The target is a bacterial DUF429 domain-containing protein: MATARERTIRALAAAGRPSCVGIDLAGVERRETGVAVLVDGRLELLTSAGPDAEILALATLAGPGGTVAINSPLTRPLGRCCLEDDCPCRDDPGTRSRQLERELARMRVPALATALLKVLARRGERIATAMRGAGIEPIEVYPYATLRLLGLPTAGKKTADGRRRIRRALKPLVPGLDRQHASEHRLDAIVCAYTAQLWREGRARAVGVPEEGLMIIPAATDLVPESKRRG

The starting binder is a nanobody, numbered sequentially along its chain: QVQLQESGGGLVQAGGSLRLSCAASGSISNIFQTGWYRQAPGKQRELLASINILDIPLYADSVKDRFTISRDNAKNTVYLQINSLKPEDTAVYYCNSAKFDSSGETVHYWGQGTQVTVSS

The two are predicted to dock like this:
């Protein structure tokens, strides 16, 4: 007997409509990866995955003309041959961060340097490579940046109250959300999918340089005022 | 290693149907995708359909209204139902499975192929 999840996945696959798939990638398979699918702006699937094979399969739900957005570094800084602590890359003039991370810092959106996220980044590069082999070009997103730049709550995702505040803020933007309780990873997956939607609608922009990798963020007109930092 | 055995090919008249089978054996854990390809004489091998571990199919545009891919997990077998066959569908049909190796890289395994001949 097919589960509700299995029935939903079959229905989405059969419909084949261009969709936004958001993935909050965990560094390892044993930890929760959040996955969200938006169809015409409505949340139609909110689930979790572990293995790479499952994540790749769920990504195909984007369909022709759809978009997959992943919360993970998908590239490394120019000049590095790897991200390992003991790699001979230290003889190269490579940096710990990509230009996109430095651009985010100038916009007062803190992001960790890619070299400090090496377990996640290695997985992200591998999964993006597998997706490209299947004809899917994923975009890199950062849910914290999306929430921050849209002026939405970012704090307290590890508490039920914080997740409730974020969910309430997302409800007007993502129809269908009000029917589900969501882990922090599933909430971040929704934000990833919503960023993909903004990109498809021309309401997002890229930061970084193409030869090193790009991240998609909401258009600049949505920046949070800096009044708190001065006070 | 993964071994793939295709079956179900043969000679069929135009307009007819066949069901091809791809039975997998060996080290089949971590197979994440299985697909059907075909190769006609003098042509490159082309992807027709694939199916992943969540039973999500993908079809080439040229066949998506005539071919159906499915999977029976209990038998470790993937099927390709090929309907409304035309002489131009004459080819050797190959099964391919993709799996991750121990370092996380994608490895492909191929069957020996099964001949489909469509007479008009």
């Amino acid at each position: 007997m097919a589960t509700a999840r299995e029935r939903t996945i079959r229905a989405l696959a059969a419909a084949g409509r261009p969709s936004c798939v958001g993935i909050d990638l965990a560094g390892v398979e044993r930890r929760e990866t959040g996955v969200a699918v938006l169809v015409d702006g409505r949340l139609e699937l909110l689930t979790s995955a572990g293995p790479d094979a499952e994540i790749l399969a769920l990504a195909t739900l984007a369909g022709p003309g759809g978009t997959v957005a992943i919360n993970s570094p998908l590239t490394r800084p120019l000049g590095r041959c790897c991200l390992e602590d003991d790699c001979p890359c230290r003889d190269d003039p490579g940096t710990r961060s990509r230009q996109l991370e430095r651009e985010l810092a100038r916009m007062r959106v803190p992001a960790l340097a890619t070299a400090l996220l090496k377990v996640l980044a290695r997985r992200g590069e591998r999964i993006a490579t597998a997706m490209r082999g299947a004809g899917i070009e994923p975009i890199e997103v950062y849910p914290y940046a999306t929430l921050r730049l849209l002026g939405l709550p970012t704090a307290g995702k590890k508490t039920a109250d914080g997740r409730r505040r974020i969910r309430r803020a997302l409800k007007p933007l993502v129809p269908g959300l009000d029917r589900q309780h969501a882990s922090e990873h599933r909430l971040d997956a929704i934000v990833c999918a919503y960023t993909a939607q903004l990109w498809r609608e021309g309401r997002a922009r890229a930061v970084g340089v193409p030869e090193e990798g790009l991240m998609i963020i909401p258009a600049a007109t949505d920046l949070v005022p800096e009044s708190k930092r001065r006070g | 290693q993964v071994q793939l055995q295709e079956s179900g090919g043969g000679l069929v008249q135009a307009g007819g149907s066949l069901r091809l089978s791809c039975a997998a054996s060996g080290s089949i854990s971590n197979i994440f995708q299985t697909g059907w390809y075909r190769q006609a004489p003098g042509k490159q091998r082309e992807l027709l359909a694939s199916i992943n571990i969540l039973d999500i199919p993908l079809y080439a545009d040229s066949v998506k209204d005539r071919f159906t891919i499915s999977r029976d997990n209990a038998k470790n077998t993937v099927y390709l139902q090929i309907n409304s066959l035309k002489p131009e569908d004459t080819a050797v049909y190959y099964c391919n499975s993709a799996k991750f190796d121990s370092s996380g890289e994608t490895v492909h395994y191929w069957g020996q192929g099964t001949q489909v001949t469509v007479s008009s």

Every structure and binding effect described here is a computational prediction, not a measurement.

Does P57R, in the binder's CDR2, improve or worsen predicted binding? It worsens it greatly. The binder's Pro57 only grazes the target's Ala13, yet with arginine the nanobody has no reliable placement on the target. Proline may be holding the loop in shape, and a positive charge may be unwelcome near the target's Arg10. The starting sequence remains the working design.

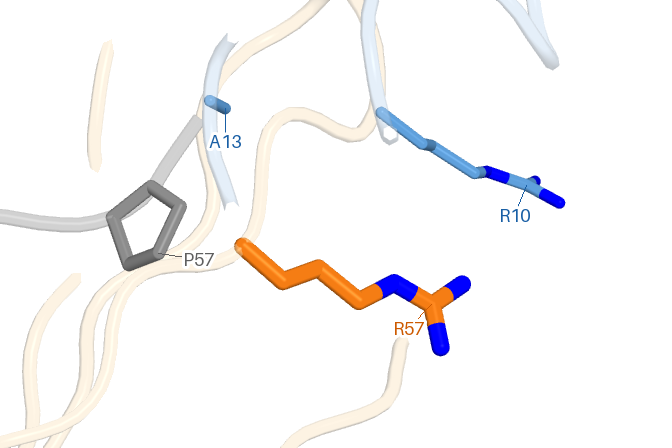
P57R near the target's Arg10 and Ala13, with the old side chain gray, the new one orange and target residues blue. In every panel, a dashed line is a polar contact in that particular model; the text counts only contacts that most of the models share.

Suppose we can afford only edits predicted to improve binding: does L54H qualify? It doesn't; predicted binding falls steeply. Leu54, in CDR2, rests against the target's Ala57 and Leu58, a nonpolar patch on a helix. With histidine, no dependable binding arrangement emerges. A flat, polar ring probably fits this patch less well than a branched hydrocarbon does, and leucine stays.

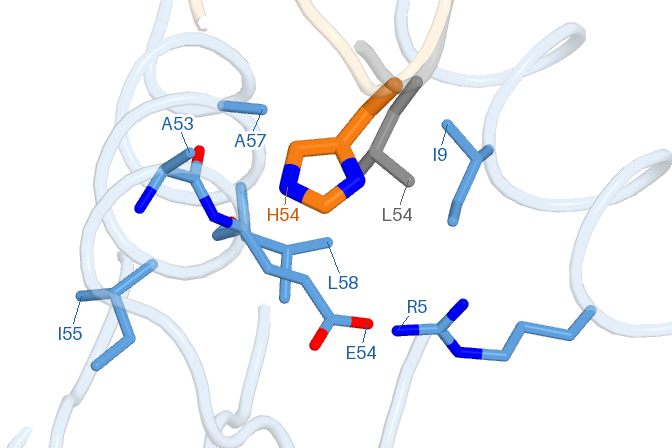
L54H laid onto the earlier design's pose, with target residues including Glu54, Ala57 and Leu58.

Is the modelled interaction likely to be reinforced by N52Q? No, it is severely undermined. The binder's Asn52, also in CDR2, lies against the target's Ala57 and hydrogen-bonds to Thr60. Glutamine carries the same amide one carbon farther out, and the complex can no longer be modelled with confidence. The site seems to need a short side chain, so asparagine stays.

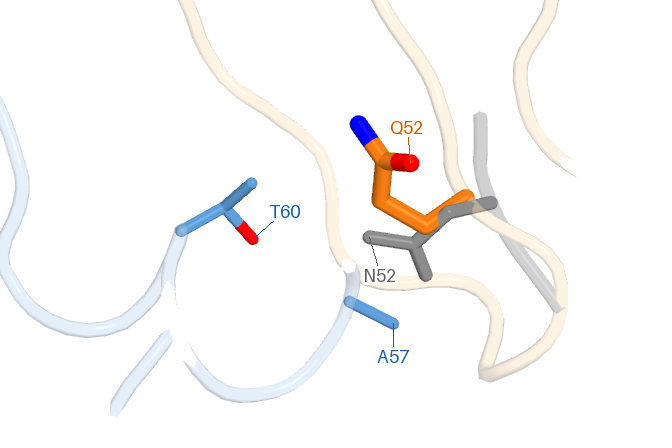
N52Q beside the target's Ala57 and Thr60.

What does L58H, in the binder's CDR2, do to predicted affinity? It raises it. Neither leucine nor histidine here keeps a lasting contact with the target. Over in CDR3, Glu105 settles against the target's Thr129, while Phe100 leaves the target's Ala53. The benefit may be indirect, since the contacts don't show how it arises. His58 joins the working design.

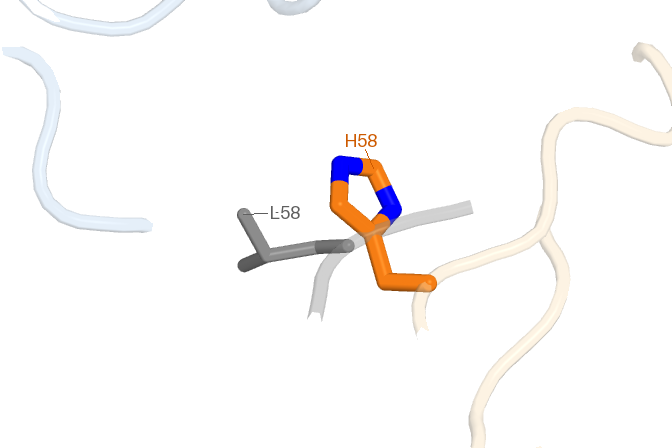
L58H, with no target residue close enough to be drawn.

Does F32L help or hurt predicted binding? It hurts it. In CDR1, leucine reaches the same target residues as phenylalanine, Ala53 and Leu56, and the binder's Asn30 gains a hydrogen bond to the target's Glu29. However, the binder's Asn52, Ile53 and Ile56 lose their contacts with the target's Ala57, Glu54 and Leu61, respectively. The broad ring may help seat CDR2 against the helix, and it is retained.

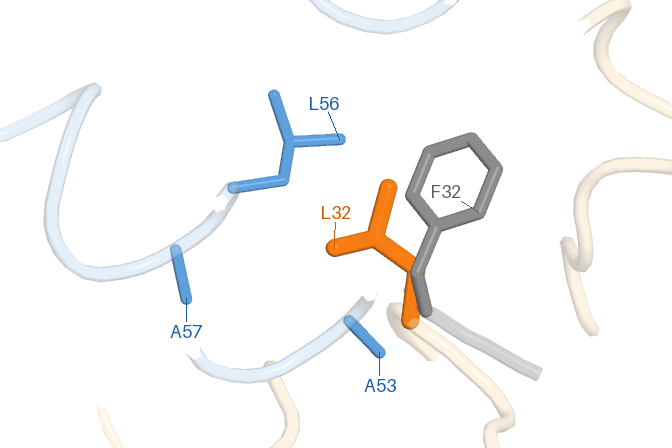
F32L against the target's Ala53, Leu56 and Ala57.

Would N52H earn a place on a list of predicted improvements? No; expected binding drops sharply. In the working design, Asn52 sits against the target's Ala57, whereas the histidine variant finds no trustworthy placement. Both replacements for asparagine are larger than it is, which suggests that room is limited even for side chains able to hydrogen-bond.

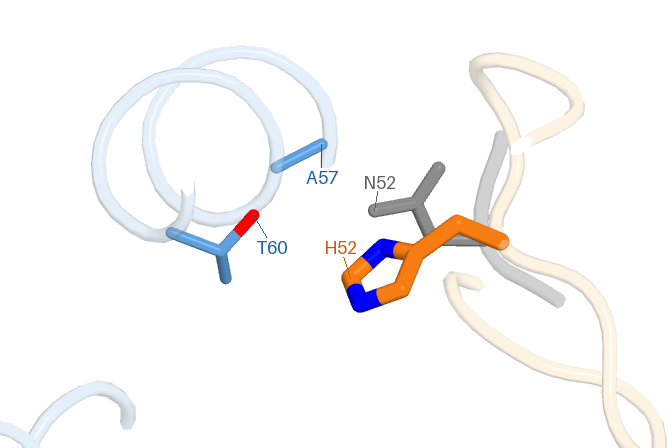
N52H beside the target's Ala57 and Thr60.

Is S102P, in CDR3, likely to strengthen the modelled interaction? Yes, it strengthens it. Serine and proline both just brush the target's Arg126, and the binder's Phe100 loses its contact with the target's Asp52. No added contact accounts for the gain. Proline restricts the backbone, so it may steady the loop in a useful shape. The working design now carries His58 and Pro102.

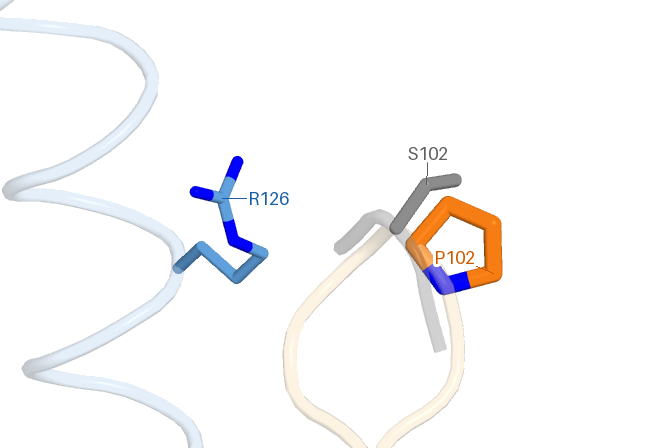
S102P near the target's Arg126.

How does predicted affinity respond to T106V? It falls a long way. Thr106, in CDR3, has no persistent contact with the target, while valine lies against the target's Gly133. That added contact doesn't explain the loss. The two side chains are similar in shape, so threonine's hydroxyl may matter to the loop's structure or its exposure to water. Threonine stays.

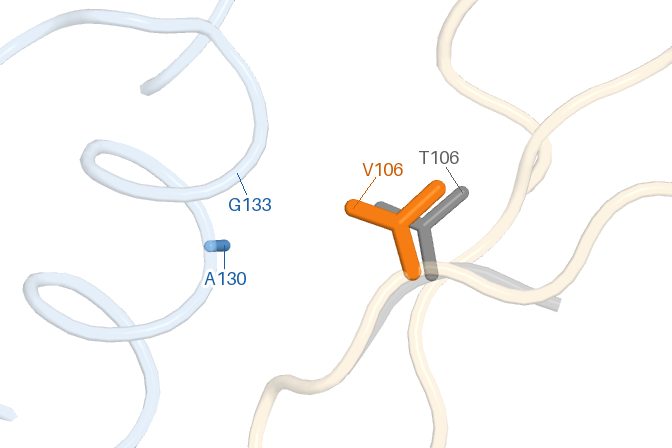
T106V near the target's Ala130 and Gly133.

Is predicted binding better or worse with S103D? It is worse. Ser103, in CDR3, skims the target's Glu125, Arg126 and Thr129, and aspartate skims only the last two. No salt bridge to Arg126 appears. The new negative charge may be repelled by Glu125, or be costly to shield from water without a partner, and the edit is dropped.

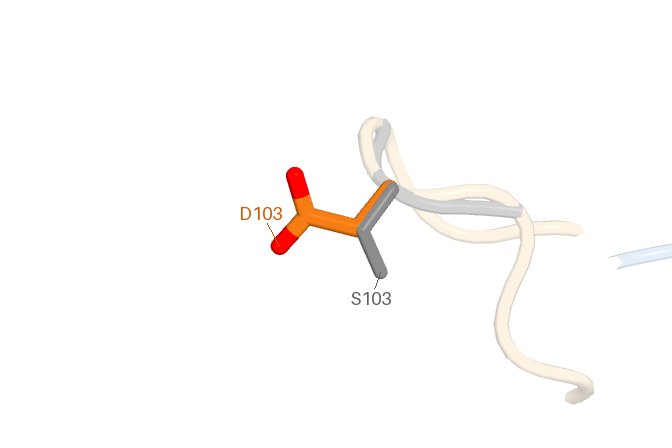
S103D, with no target residue close enough to be drawn.

If only a predicted gain will do, does E105N make the cut? It doesn't; predicted binding is about level. Glu105, in CDR3, leans on the target's Thr129, which the shorter asparagine touches only lightly. Neither the charge nor the closer contact seems essential. With nothing gained, the working design keeps glutamate.

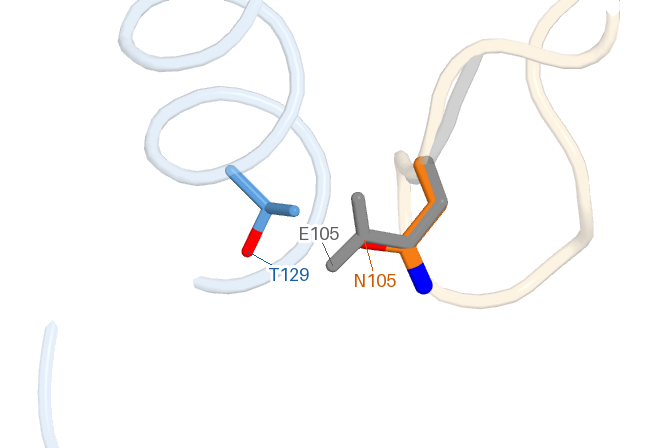
E105N beside the target's Thr129.

Should we expect I56F to reinforce the interaction? No, it is predicted to weaken it greatly. Ile56, in CDR2, nestles against the target's Ile9 and Ala13. Phenylalanine keeps both and adds Leu61, but the binder's Asn52 comes away from the target's Ala57, and its Gly104 loses a backbone-to-backbone hydrogen bond with the target's Ala130. The bulkier ring probably shifts the nanobody on the surface, so isoleucine stays.

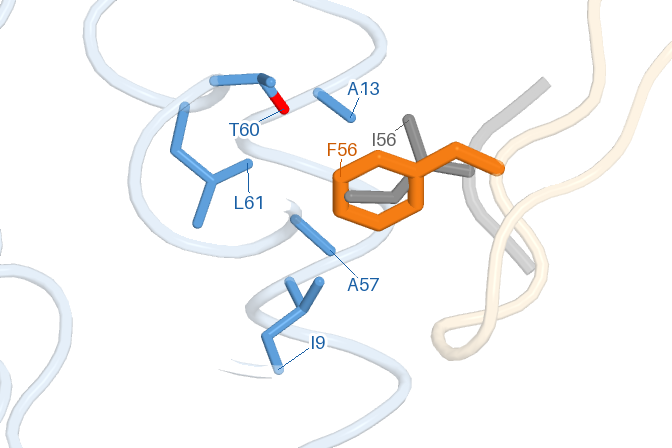
I56F among the target's Ile9, Ala13, Ala57, Thr60 and Leu61.

What happens to computed affinity with L54F? It drops heavily. The binder's Leu54 meets the target's Glu54, Ala57 and Leu58. Phenylalanine keeps these, reaches Ile9 and forms a backbone hydrogen bond to Arg10, with which the binder's Asp55 now makes a salt bridge. Meanwhile, the binder's Asn52 and Ile53 lose hold of the target's Ala57 and Ala53. As with histidine, a ring seems ill suited here, perhaps drawing CDR2 out of position. Leucine is kept.

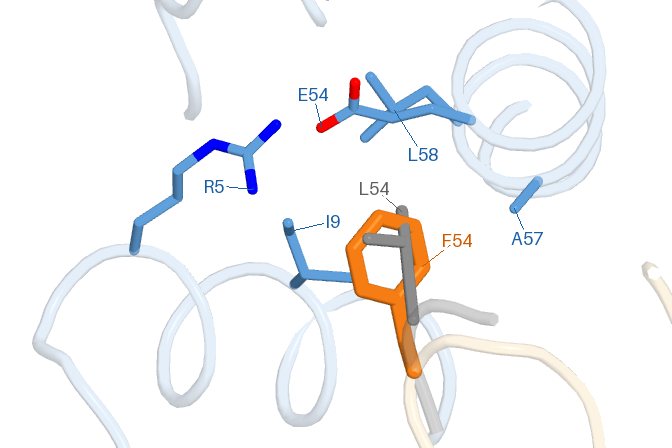
L54F among the target's Arg5, Ile9, Glu54, Ala57 and Leu58.

Does F100N improve or worsen predicted binding? It worsens it. Phe100, in CDR3, now spans the target's Leu56 and Ala130, while asparagine makes only glancing contact with them. A small polar amide probably cannot cover this nonpolar surface as the ring does, and phenylalanine remains.

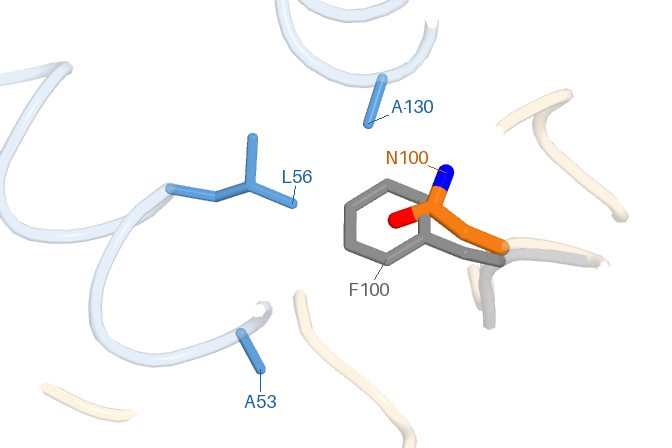
F100N near the target's Ala53, Leu56 and Ala130.

On a budget reserved for predicted improvements, does A98L qualify? It does; predicted binding goes up. Neither side chain at this CDR3 position stays in contact with the target, but the interface shifts. The binder's Phe32 gains the target's Ala57, Asn52 regains its hydrogen bond to Thr60, and Thr106 meets Gly133. The binder's Ile53 and Leu54 leave the target's Glu54, and Ile56 leaves Ala13. Leucine may fill space within the nanobody and support its loops. It joins His58 and Pro102 in the working design.

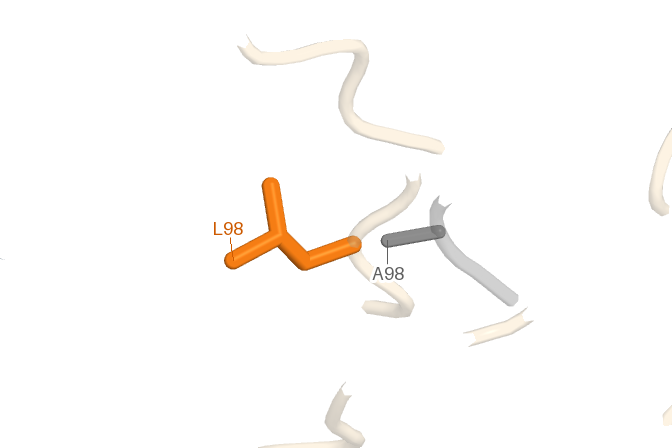
A98L, with no target residue close enough to be drawn.

Is F100Y likely to firm up the modelled interaction? No, it badly undermines it. Tyrosine keeps phenylalanine's contacts with the target's Leu56 and Ala130, and both touches and hydrogen-bonds to Asp52. Around it, the binder's Phe32 moves from the target's Ala57 to Ala134, Thr106 moves from Gly133 to Ala130, and Glu105 loses Thr129. The binder's Asn52 also gains a hydrogen bond to the target's Ala57 backbone. Accommodating the hydroxyl may disturb the overall fit, so phenylalanine stays.

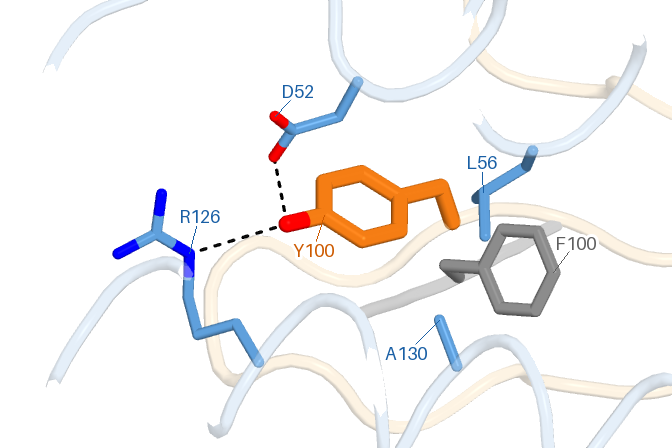
F100Y among the target's Asp52, Leu56, Arg126 and Ala130.

With Leu98 in place, what does I56F do to predicted affinity? It lowers it greatly. The binder's Ile56 now rests on the target's Ile9 and Leu61, and with phenylalanine the complex has no reliable arrangement. The same result in two backgrounds suggests that the ring is too bulky for this site. Isoleucine stays.

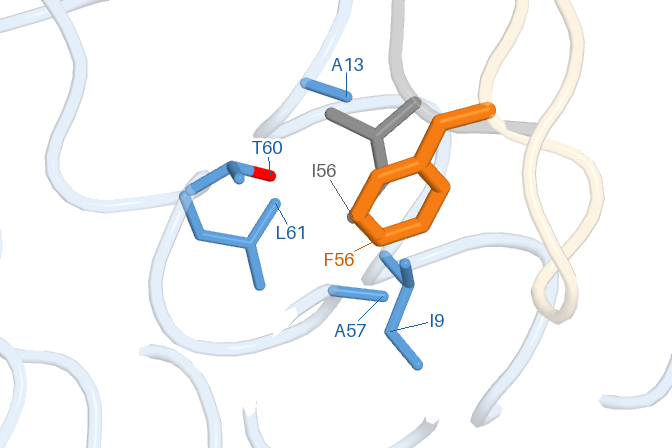
I56F in the Leu98 background, among the target's Ile9, Ala13, Ala57, Thr60 and Leu61.

Does F32M make predicted binding stronger or weaker? Much weaker. The binder's Phe32 covers the target's Ala53, Leu56 and Ala57, whereas methionine just grazes Ala53, and the hydrogen bond from the binder's Asn52 to the target's Thr60 disappears. Leucine and methionine are both nonpolar, so the ring's breadth and rigidity probably matter too. The edit is set aside.

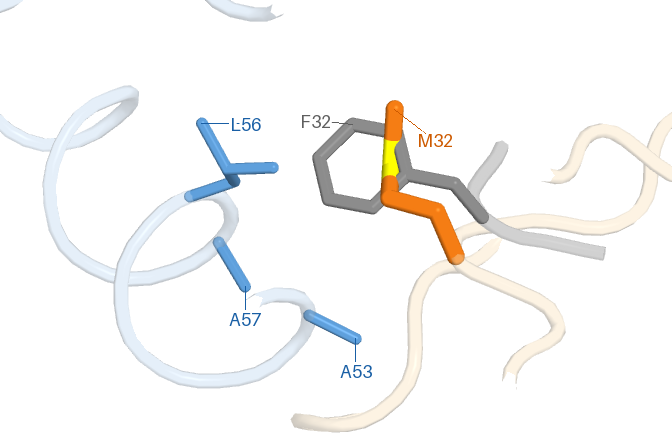
F32M near the target's Ala53, Leu56 and Ala57.

The best design overall combines L58H, A98L and S102P. It has a confidently modelled interface and is predicted to bind far better than the start. Its sequence is: QVQLQESGGGLVQAGGSLRLSCAASGSISNIFQTGWYRQAPGKQRELLASINILDIPHYADSVKDRFTISRDNAKNTVYLQINSLKPEDTAVYYCNSLKFDPSGETVHYWGQGTQVTVSS

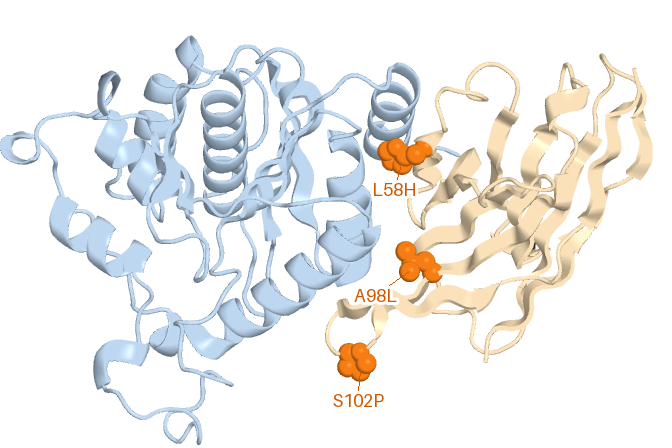
The whole final complex, with the target pale blue, the binder pale orange and side chains that differ from the start as orange spheres.

For this helical, largely nonpolar site, the predictions favor a close fit of shapes. They favor phenylalanine at binder position 32, over the target's Ala53, Leu56 and Ala57, and at 100, across Leu56 and Ala130. In CDR2, they favor a short amide at 52, beside the target's Ala57 and Thr60, and branched aliphatic side chains at 54 and 56, against Ala57 and Leu58 and against Ile9 and Leu61, respectively. The binder's Ile53 adds a contact with the target's Ala53. In CDR3, Gly104 hydrogen-bonds backbone to backbone with the target's Ala130, Thr106 meets Gly133, and position 105, by Thr129, accepts glutamate or asparagine.

The predicted gains come from His58, Leu98 and Pro102, which have little or no target contact and may work by shaping the loops. The predictions disfavor larger residues at 52, rings at 54 and 56, leucine or methionine at 32, asparagine or tyrosine at 100, arginine in place of Pro57, aspartate at 103 and valine at 106. Above all, they favor preserving the fit across the loops over adding a contact at a single position.